The target is a cyclic-phosphate processing receiver domain from bacteria, possibly one domain of a longer protein. Receiver domains are best known as switches in bacterial signalling.

The binder is a 90-residue protein of three helices. It sits where the target's first helix runs alongside a segment near its far end. Every structure and outcome here is computed: complexes were predicted and their interfaces scored, and nothing was measured in a lab.

Target sequence: MKKIVRSLLIRLGLADLSADREPIDVFVLDDDEVRHRWFEKEFKKDNLEIVSNVEDAKKVLAEKRFDAIFLDHDLLPHHYESNDHDDFGRTGYAVAEWLAENEEVNRSASLIVHTRNADGGLHMVEKLRGSGRQAEYVPFPMLHLKVRSYWKK

Starting binder: MSKATRMVLEEQIEHVEELIEYFSEIDDEDDKESIEFNKRVLRKLLKELRKALADPDMDEEKLMKLMEKLKKQVFKDVAEFMAEMAKKNQ

Modelled complex:
Amino acid sequence: MKKIVRSLLIRLGLADLSADREPIDVFVLDDDEVRHRWFEKEFKKDNLEIVSNVEDAKKVLAEKRFDAIFLDHDLLPHHYESNDHDDFGRTGYAVAEWLAENEEVNRSASLIVHTRNADGGLHMVEKLRGSGRQAEYVPFPMLHLKVRSYWKK
Amino acid sequence: MSKATRMVLEEQIEHVEELIEYFSEIDDEDDKESIEFNKRVLRKLLKELRKALADPDMDEEKLMKLMEKLKKQVFKDVAEFMAEMAKKNQ
């Protein structure tokens, strides 16, 4: 295949670059087991860490640097906290807000908000971008078009 | 159409438009035929994406199905082009 035609595929996100690039550190906040398996398959040659709740997300993000951070908005309502009905305090928005307040934490990471909750996802992106971070909204069904070429040489 | 679906379509359209410009700026006689092929593929994608943006019934599910269809179309067009180039270079 000519290099210029391959360049088209790469730039459209259709070439699988994961085999040709160095492993990256990937963080995912998502509580859905089907989506977990998708991330595990897609990033099988990378260093993937998945958490299912806000508390674990803040702990891990404070302790480790990542190249890519994926944030869902809607998380299951409970595992360890059942007393508070403040949905934003238990959604991925709380992590976006915390990152915006803690400017040094994972400052250089590529942030993708992959939730299917469009209003929540756009609020998260606005919050993250307002703090000067690189963030974009890519709902989960569209991720396969973006992630395969997102981290190119 | 939801706000999120519109935003995704608009970002995809902008990306394709930038790629058409990118390949239009390459001046390489040896790659001229392949550059024109790339631009032809991109223009097909742009047409379909603009049609989707104009569709009042477009939603996330239909957009996902469209994007999978367009992906398959790109791979098919590339395979056909590579076969044509192989015949010319024999």
């Amino acid at each position: 295949m000519k290099k210029i035609v391959r360049s088209l595929l790469i730039r459209l996100g259709l070439a699988d670059l994961s085999a040709d690039r160095e492993p990256i550190d990937v963080f995912v906040l998502d509580d859905d087991e089907v989506r977990h398996r998708w991330f595990e398959k897609e990033f099988k040659k990378d260093n993937l860490e998945i958490v299912s709740n806000v508390e674990d997300a803040k702990k891990v993000l404070a302790e480790k640097r990542f190249d890519a951070i994926f944030l869902d908005h809607d998380l299951l309502p409970h595992h360890y906290e059942s007393n508070d009905h403040d949905d934003f305090g238990r959604t991925g928005y709380a992590v976006a807000e915390w990152l915006a307040e803690n400017e040094e934490v994972n400052r250089s990471a590529s942030l993708i908000v992959h939730t299917r909750n469009a209003d929540g996802g756009l609020h998260m992106v606005e919050k993250l971008r307002g703090s000067g971070r690189q963030a974009e909204y890519v709902p989960f069904p569209m991720l396969h078009l973006k992630v395969r070429s997102y981290w190119k040489k | 159409m939801s706000k999120a679906t519109r935003m995704v379509l608009e970002e995809q359209i902008e990306h394709v438009e930038e790629l058409i410009e990118y390949f239009s700026e390459i001046d390489d006689e040896d790659d001229k035929e392949s550059i024109e092929f790339n631009k032809r593929v991109l223009r097909k994608l742009l047409k379909e994406l603009r049609k989707a943006l104009a569709d009042p019934d477009m939603d996330e599910e239909k957009l996902m199905k469209l994007m999978e269809k367009l992906k398959k179309q790109v791979f098919k067009d590339v395979a056909e082009f590579m076969a044509e180039m192989a015949k010319k270079n024999q």

On the target, the first helix offers I4, V5, L8, L9 and L12, a greasy stripe edged by the positive charges of K2 and R11. The later segment adds A118, D119 and L122, then Y137, P139, P141, M142 and L145, with R116 close by. The binder's helix 1 spans both regions, helix 2 covers the first helix, and helix 3 runs from R116 and P141 down to V5 and M1.

### Trial 1: F23→I

F23 is near the end of the binder's helix 1, where its ring rests on the target's I4 and L8. The edit keeps the position greasy but removes the ring. Computed binding goes down sharply, so F23 stays. The model no longer places the binder with any confidence, so no new contacts can be read. A likely reason is that isoleucine is smaller and lacks the aromatic face.

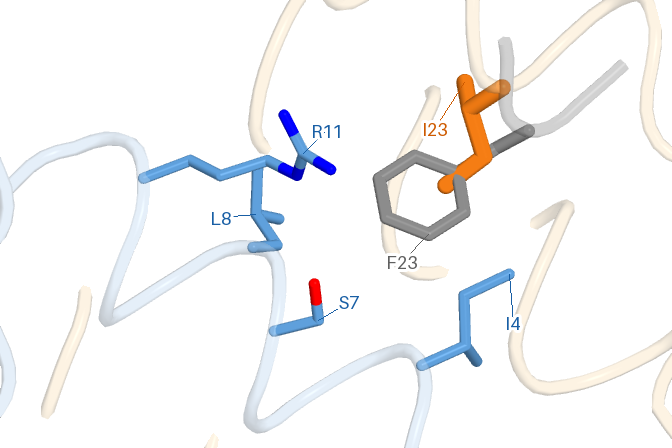
F23→I, with the old side chain in gray, the new one in orange and the target's I4, S7, L8 and R11 in blue. Only one of the repeated predictions is pictured each time, with dashes for its possible hydrogen bonds; some don't hold up in repeat predictions, and the text doesn't count them.

### Trial 2: L19→W/D31→N/L42→F

Three residues facing the target's first helix change together. L19 (helix 1) touches R11 and L12, D31 (the loop after helix 1) touches I4, and L42 (helix 2) touches L8. The mutant scores far below the best design so far and is dropped. Its predicted placement is unreliable, so the fault can't be pinned on one edit. The two larger rings may simply be too bulky here.

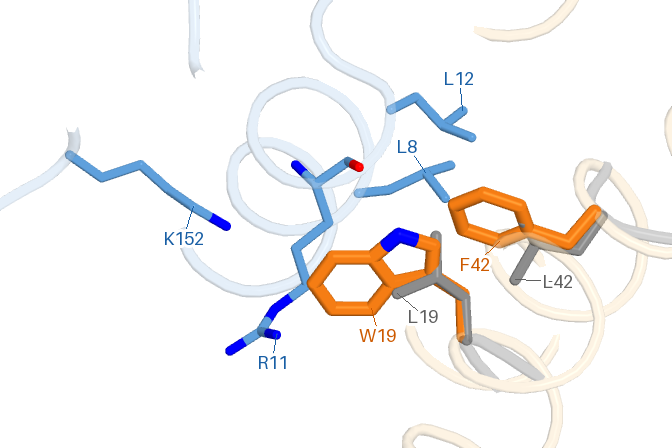
L19→W and L42→F, laid onto the earlier design's pose, near the target's L8, R11, L12 and K152.

### Trial 3: A4→Q/D31→F/L42→A

A4, at the start of helix 1, lies against the target's Y137. D31 and L42 again touch I4 and L8. This combination is expected to hurt badly, and the best design so far is unchanged. Once more the model settles on no dependable pose. Cutting L42 back to alanine probably gives up greasy contact with L8, but the other two edits could matter as much.

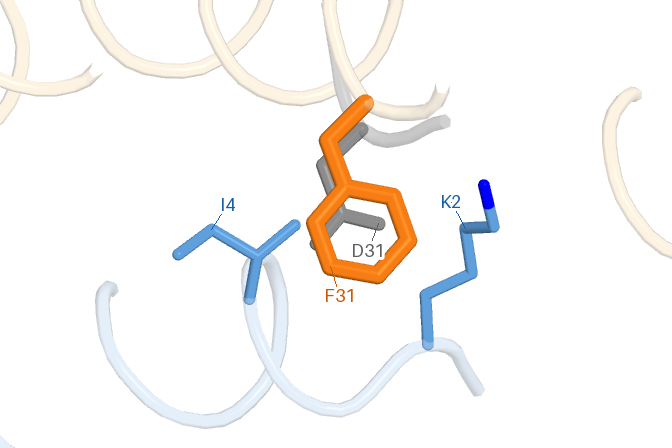
D31→F, laid onto the earlier design's pose, beside the target's K2 and I4.

### Trial 4: L63→W

L63 is on helix 3, close to the interface but without a lasting contact. The edit offers a much larger aromatic side chain. Computed binding barely moves, and leucine is kept. W63 finds no lasting contact either, while V8 and M67 each lose one with the target (P139 and L145). Size alone seems to buy nothing at this spot.

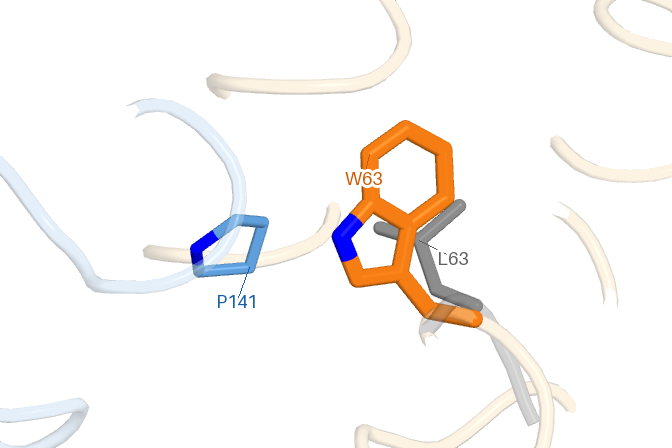
L63→W, with the old binder laid onto the new pose, near the target's P141.

### Trial 5: M7→Y/Q12→L/D55→N/F81→H

M7 (helix 1) packs against the target's L122 and Y137, and F81 (helix 3) against V5. Q12 (helix 1) and D55 (a loop) have no steady contact. Computed binding goes up, and all four edits carry forward. Y7 keeps both of M7's neighbors. H81 only grazes V5, but the binder's M82 now reaches that residue and I35 reaches I4. Those greasy gains may offset the loss of F81, though no single edit can claim the credit.

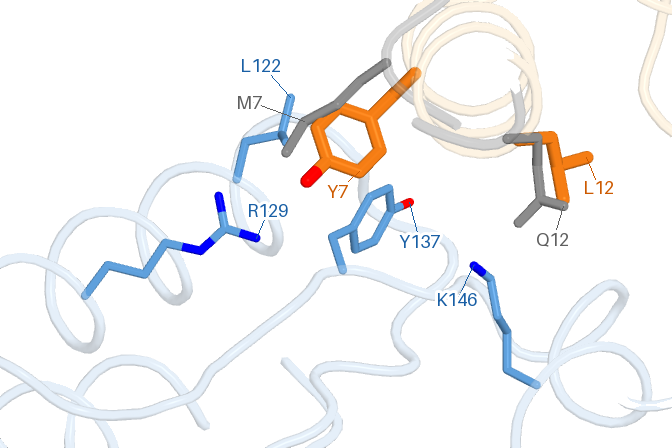
M7→Y and Q12→L, near the target's L122, R129, Y137 and K146.

### Trial 6: F23→R/F37→I/L42→A

All three positions face the target's first helix: F23 touches I4 and L8, F37 (helix 2) touches V5, and L42 touches L8. The mutant lands far below the best design so far, which stands. No trustworthy pose comes back. The edits can't be separated, but a charged arginine is an unlikely match for a greasy patch.

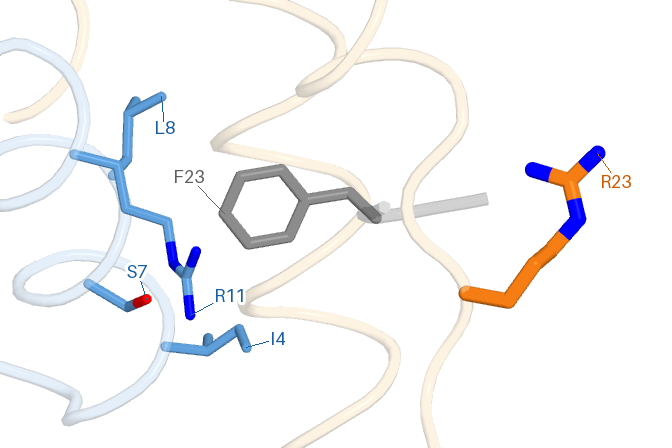
F23→R, laid onto the earlier design's pose, near the target's I4, S7, L8 and R11.

### Trial 7: F23→M/F37→Y

Here F23 becomes a long, flexible, greasy side chain, and F37, still against V5, gains a hydroxyl. The pair is expected to hurt a great deal, and neither edit is kept. The predicted pose is again unreliable. Methionine is greasy but has no ring, which fits the idea that position 23 needs one, although F37→Y may share the blame.

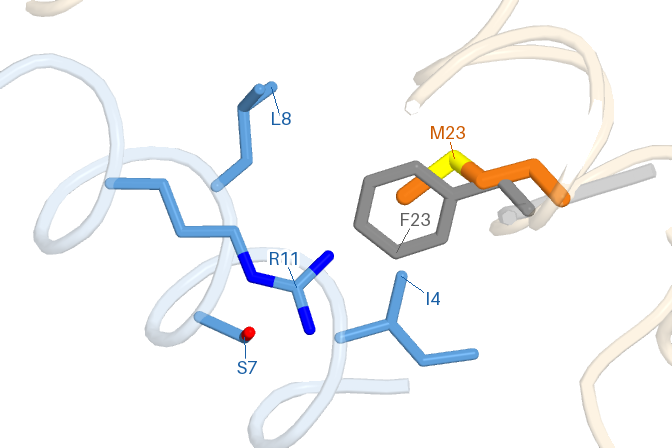
F23→M, near the target's I4, S7, L8 and R11.

### Trial 8: M67→Q

M67, midway along helix 3, packs on the target's L145. The edit swaps a greasy side chain for a polar one of similar length. It scores above the best design so far and becomes part of it. Q67's side chain now hydrogen-bonds to the backbone of P141, and the binder's H15 picks up L145. As the only edit, it earns the credit, and the new hydrogen bond is the likely reason.

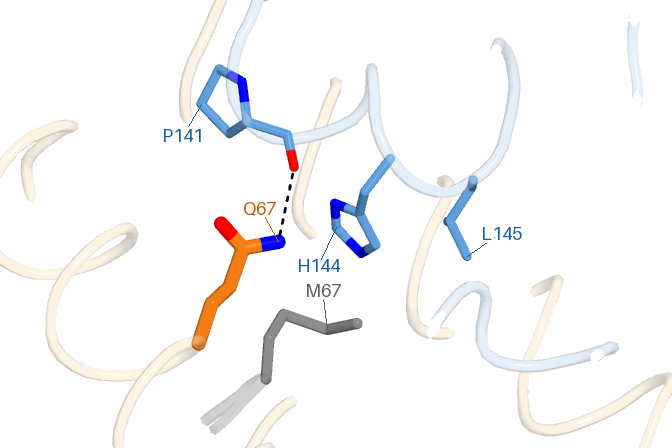
M67→Q, near the target's P141, H144 and L145.

### Trial 9: E60→P/Q67→N/F75→L

All three edits are on helix 3. E60 forms a salt bridge with the target's R116, Q67 holds the backbone of P141, and F75 packs on L9. Computed binding falls steeply, and the edits are discarded. P60 hardly meets R116, N67 has no steady contact, and L75 only brushes L9 and L14. Asparagine is one carbon shorter than glutamine, which may be why that hydrogen bond goes, but the trial can't rank the three losses.

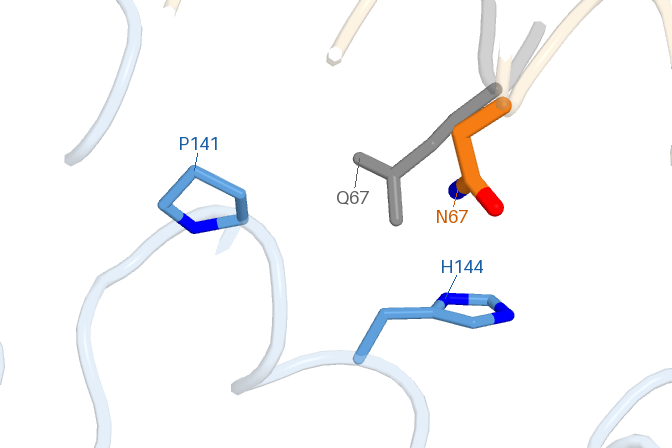
Q67→N, near the target's P141 and H144.

### Trial 10: Y7→I/N38→I

Y7 packs on the target's Y137, P139 and M142. N38, on helix 2, hydrogen-bonds to the backbone of I4 and rests on L8. The mutant is predicted to bind better, and both edits carry forward. I7 touches its surroundings only lightly, while I38 packs on both I4 and L8. A greasy side chain plausibly suits those two better than a polar one, though the edits were not tested apart. The binder's S34 also gains a hydrogen bond to K2.

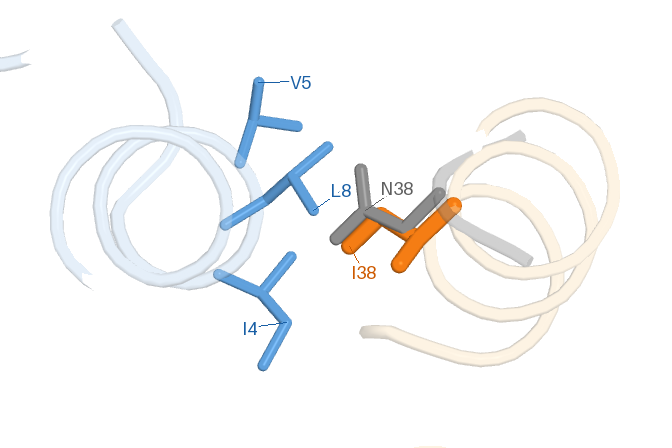
N38→I, near the target's I4, V5 and L8.

### Trial 11: I7→Y/M82→E/A83→E

I7 returns to tyrosine. Near the end of helix 3, M82 packs on the target's M1, K2 and V5, while neighboring A83 touches nothing steadily. The result is a large predicted loss, and the best design so far holds. Y7 regains its wider contacts, so they are not enough to rescue the mutant. E82 bonds to M1's backbone but leaves K2 and V5, and S34 loses K2. Putting a charge where a greasy side chain met V5 is a plausible cause.

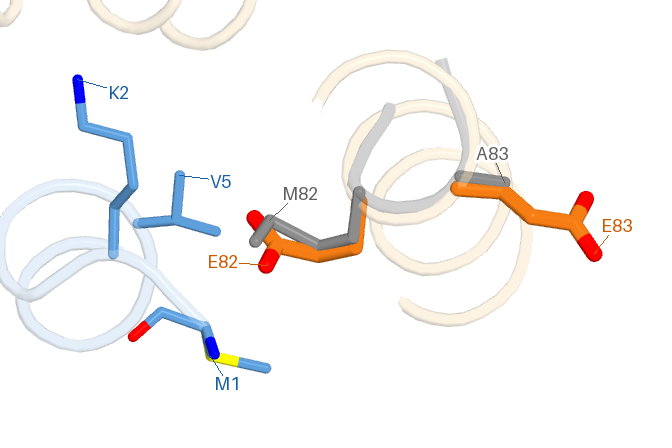
M82→E and A83→E, near the target's M1, K2 and V5.

### Trial 12: V8→A/L19→N

Both residues are on helix 1. V8 packs on the target's P139, P141 and M142, and L19 on R11 and L12. Computed binding is essentially level, so the edits are not adopted. A8 keeps the two prolines but loses M142. N19 gains a hydrogen bond to R11 as the binder's Y22 loses its own, an apparent trade of one polar contact for another.

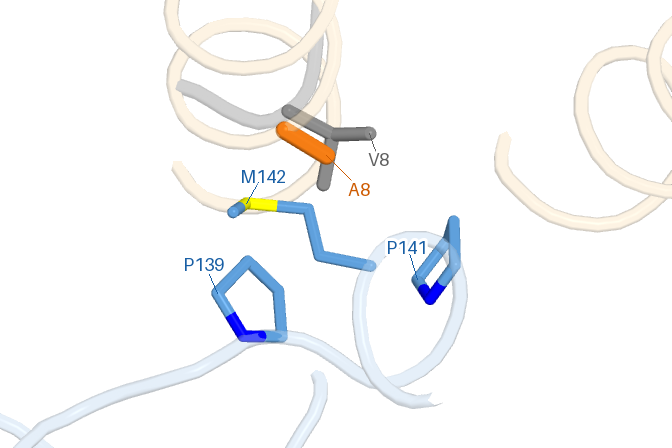
V8→A, near the target's P139, P141 and M142.

### Trial 13: K3→L/F23→Y/S34→Q/K71→L

K3 (helix 1) pairs with the target's D119 and packs on A118. F23 covers I4, S7, L8 and R11, S34 (helix 2) hydrogen-bonds to K2, and K71 (helix 3) packs on L14. The mutant drops far below the best design so far and goes no further. Y23 keeps most of its contacts and adds hydrogen bonds to S7 and to L8's backbone, while L3 gives up the salt bridge. That lost charge pair may contribute, but the contacts don't fully explain so large a fall.

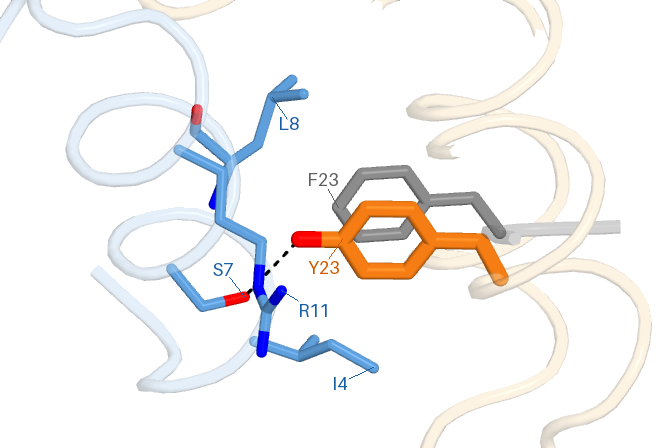
F23→Y, near the target's I4, S7, L8 and R11.

### Trial 14: E11→R/D30→E/E60→Y

E11 (helix 1) packs on the target's M142. D30 (the loop after helix 1) hydrogen-bonds to K2 through its own backbone. E60 (helix 3) pairs with R116 and packs on P141. Computed binding rises, and all three edits are kept. The binder's R11 adds a hydrogen bond to Y137's backbone, E30 keeps D30's bond, and Y60 packs on R116 and P141 without the salt bridge. An aromatic ring can sit well against both arginine and proline, though the gain belongs to the trio.

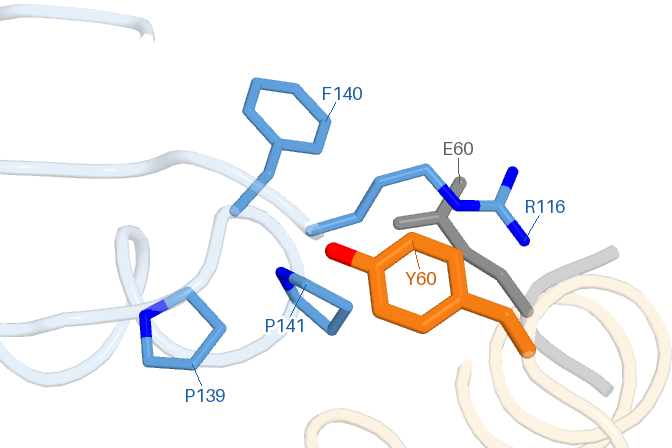
E60→Y, near the target's R116, P139, F140 and P141.

### Trial 15: Y22→A

Y22, near the end of helix 1, packs on the target's R11 and hydrogen-bonds to it. Alanine removes nearly the whole side chain. The predicted effect is about neutral, and tyrosine stays. A22 scarcely meets R11, and F23 loses its touch on that residue too. The contacts alone would suggest a loss, so Y22 may matter less to the prediction than it appears.

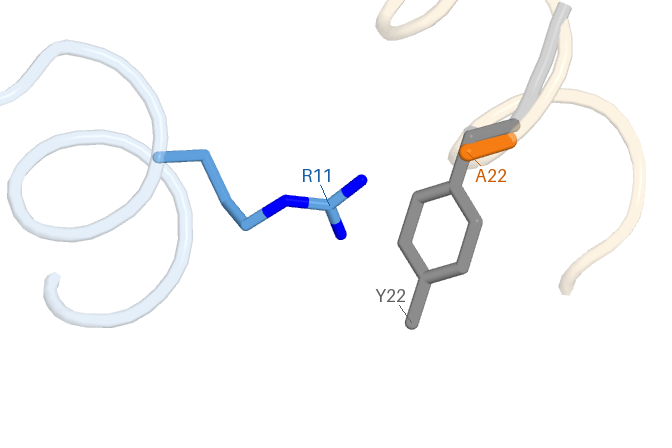
Y22→A, near the target's R11.

### Trial 16: I7→Y/L12→Y/L19→W

Three helix 1 residues grow into larger aromatics. I7 packs on the target's Y137, L12 on M142, and L19 on R11 and L12. The mutant scores below the best design so far and is set aside. The new side chains do make contacts, including a hydrogen bond from Y12 to H144. Meanwhile the binder's R11 loses Y137's backbone, and its H15 loses the backbone of the target's own R11. The added bulk may have cost those two bonds.

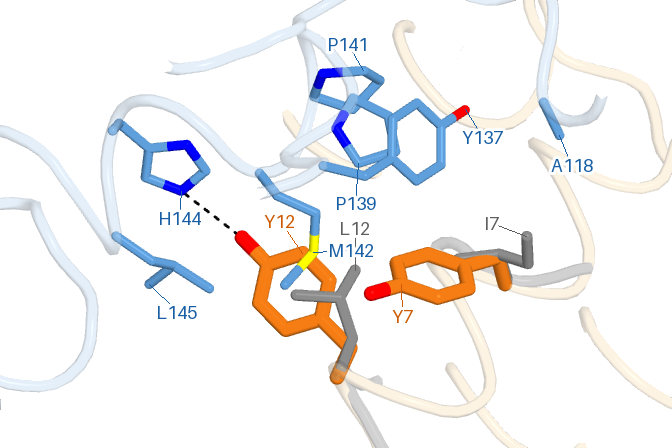
I7→Y and L12→Y, near the target's A118, Y137, P139, P141, M142, H144 and L145.

### Trial 17: Y60→E/Q67→L

Both edits are on helix 3. Y60 packs on the target's R116 and P141, and Q67 packs on P141 while bonding to its backbone. Together they are expected to hurt, and neither is adopted. E60 recovers the salt bridge with R116 but not the contact with P141, and L67 still packs there without its hydrogen bond. Losing that bond is a reasonable explanation, with Y60's share unresolved.

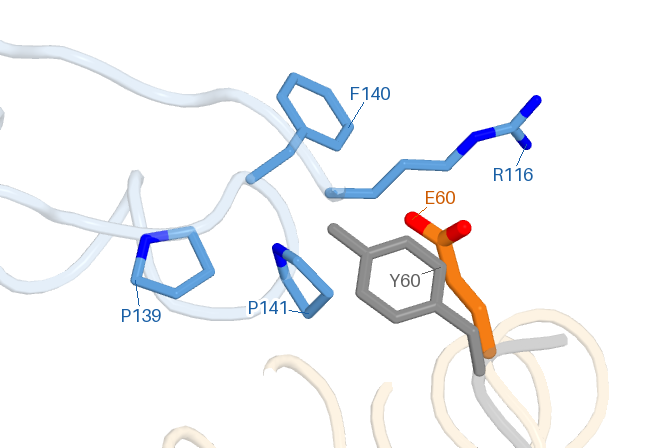
Y60→E, near the target's R116, P139, F140 and P141.

### The best design overall

The mutant from trial 14 finishes as the best design, with predicted binding far above the starting binder's.

Final binder: MSKATRIVLERLIEHVEELIEYFSEIDDEEDKESIEFIKRVLRKLLKELRKALANPDMDYEKLMKLQEKLKKQVFKDVAEHMAEMAKKNQ

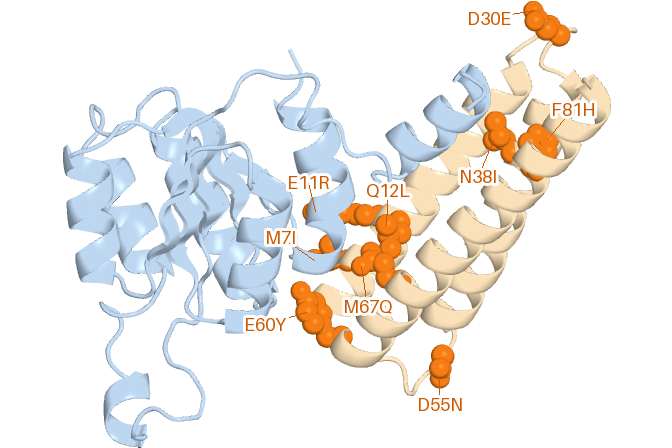
The whole final complex, with the target in pale blue, the binder in pale orange, and side chains that differ from the start as orange spheres.

### What this target wants from a binder

The predictions favor a greasy core against the target's first helix. F23 is its clearest anchor. Isoleucine alone was costly there, and mutants carrying arginine, methionine or tyrosine also fell far, though in company with other edits. A plain phenylalanine ring is the safest choice. Around it, I38 and L42 cover I4 and L8. Every mutant that changed L42 did badly, but it was never changed alone.

Near P141, position 67 favors a side chain that is polar and long enough to hydrogen-bond to the backbone. Glutamine gained on its own, while asparagine and leucine appeared only in losing combinations. Position 60 seems to suit tyrosine, which packs on R116 and P141, although glutamate's salt bridge is a workable alternative.

At the edges, charge and polarity have a place: K3 pairs with D119, R11 reaches Y137's backbone, and S34 meets K2. These look worth keeping, but no trial isolates them. M82 is probably best left greasy beside V5.

Other positions are more forgiving. Y22 can shrink to alanine with little predicted change, as can V8 when L19 becomes asparagine. Position 7 has been methionine, tyrosine and isoleucine in successive best designs.

The predictions advise against replacing F23, putting charge into the greasy stripe, or assuming that a bigger side chain or an extra contact will help.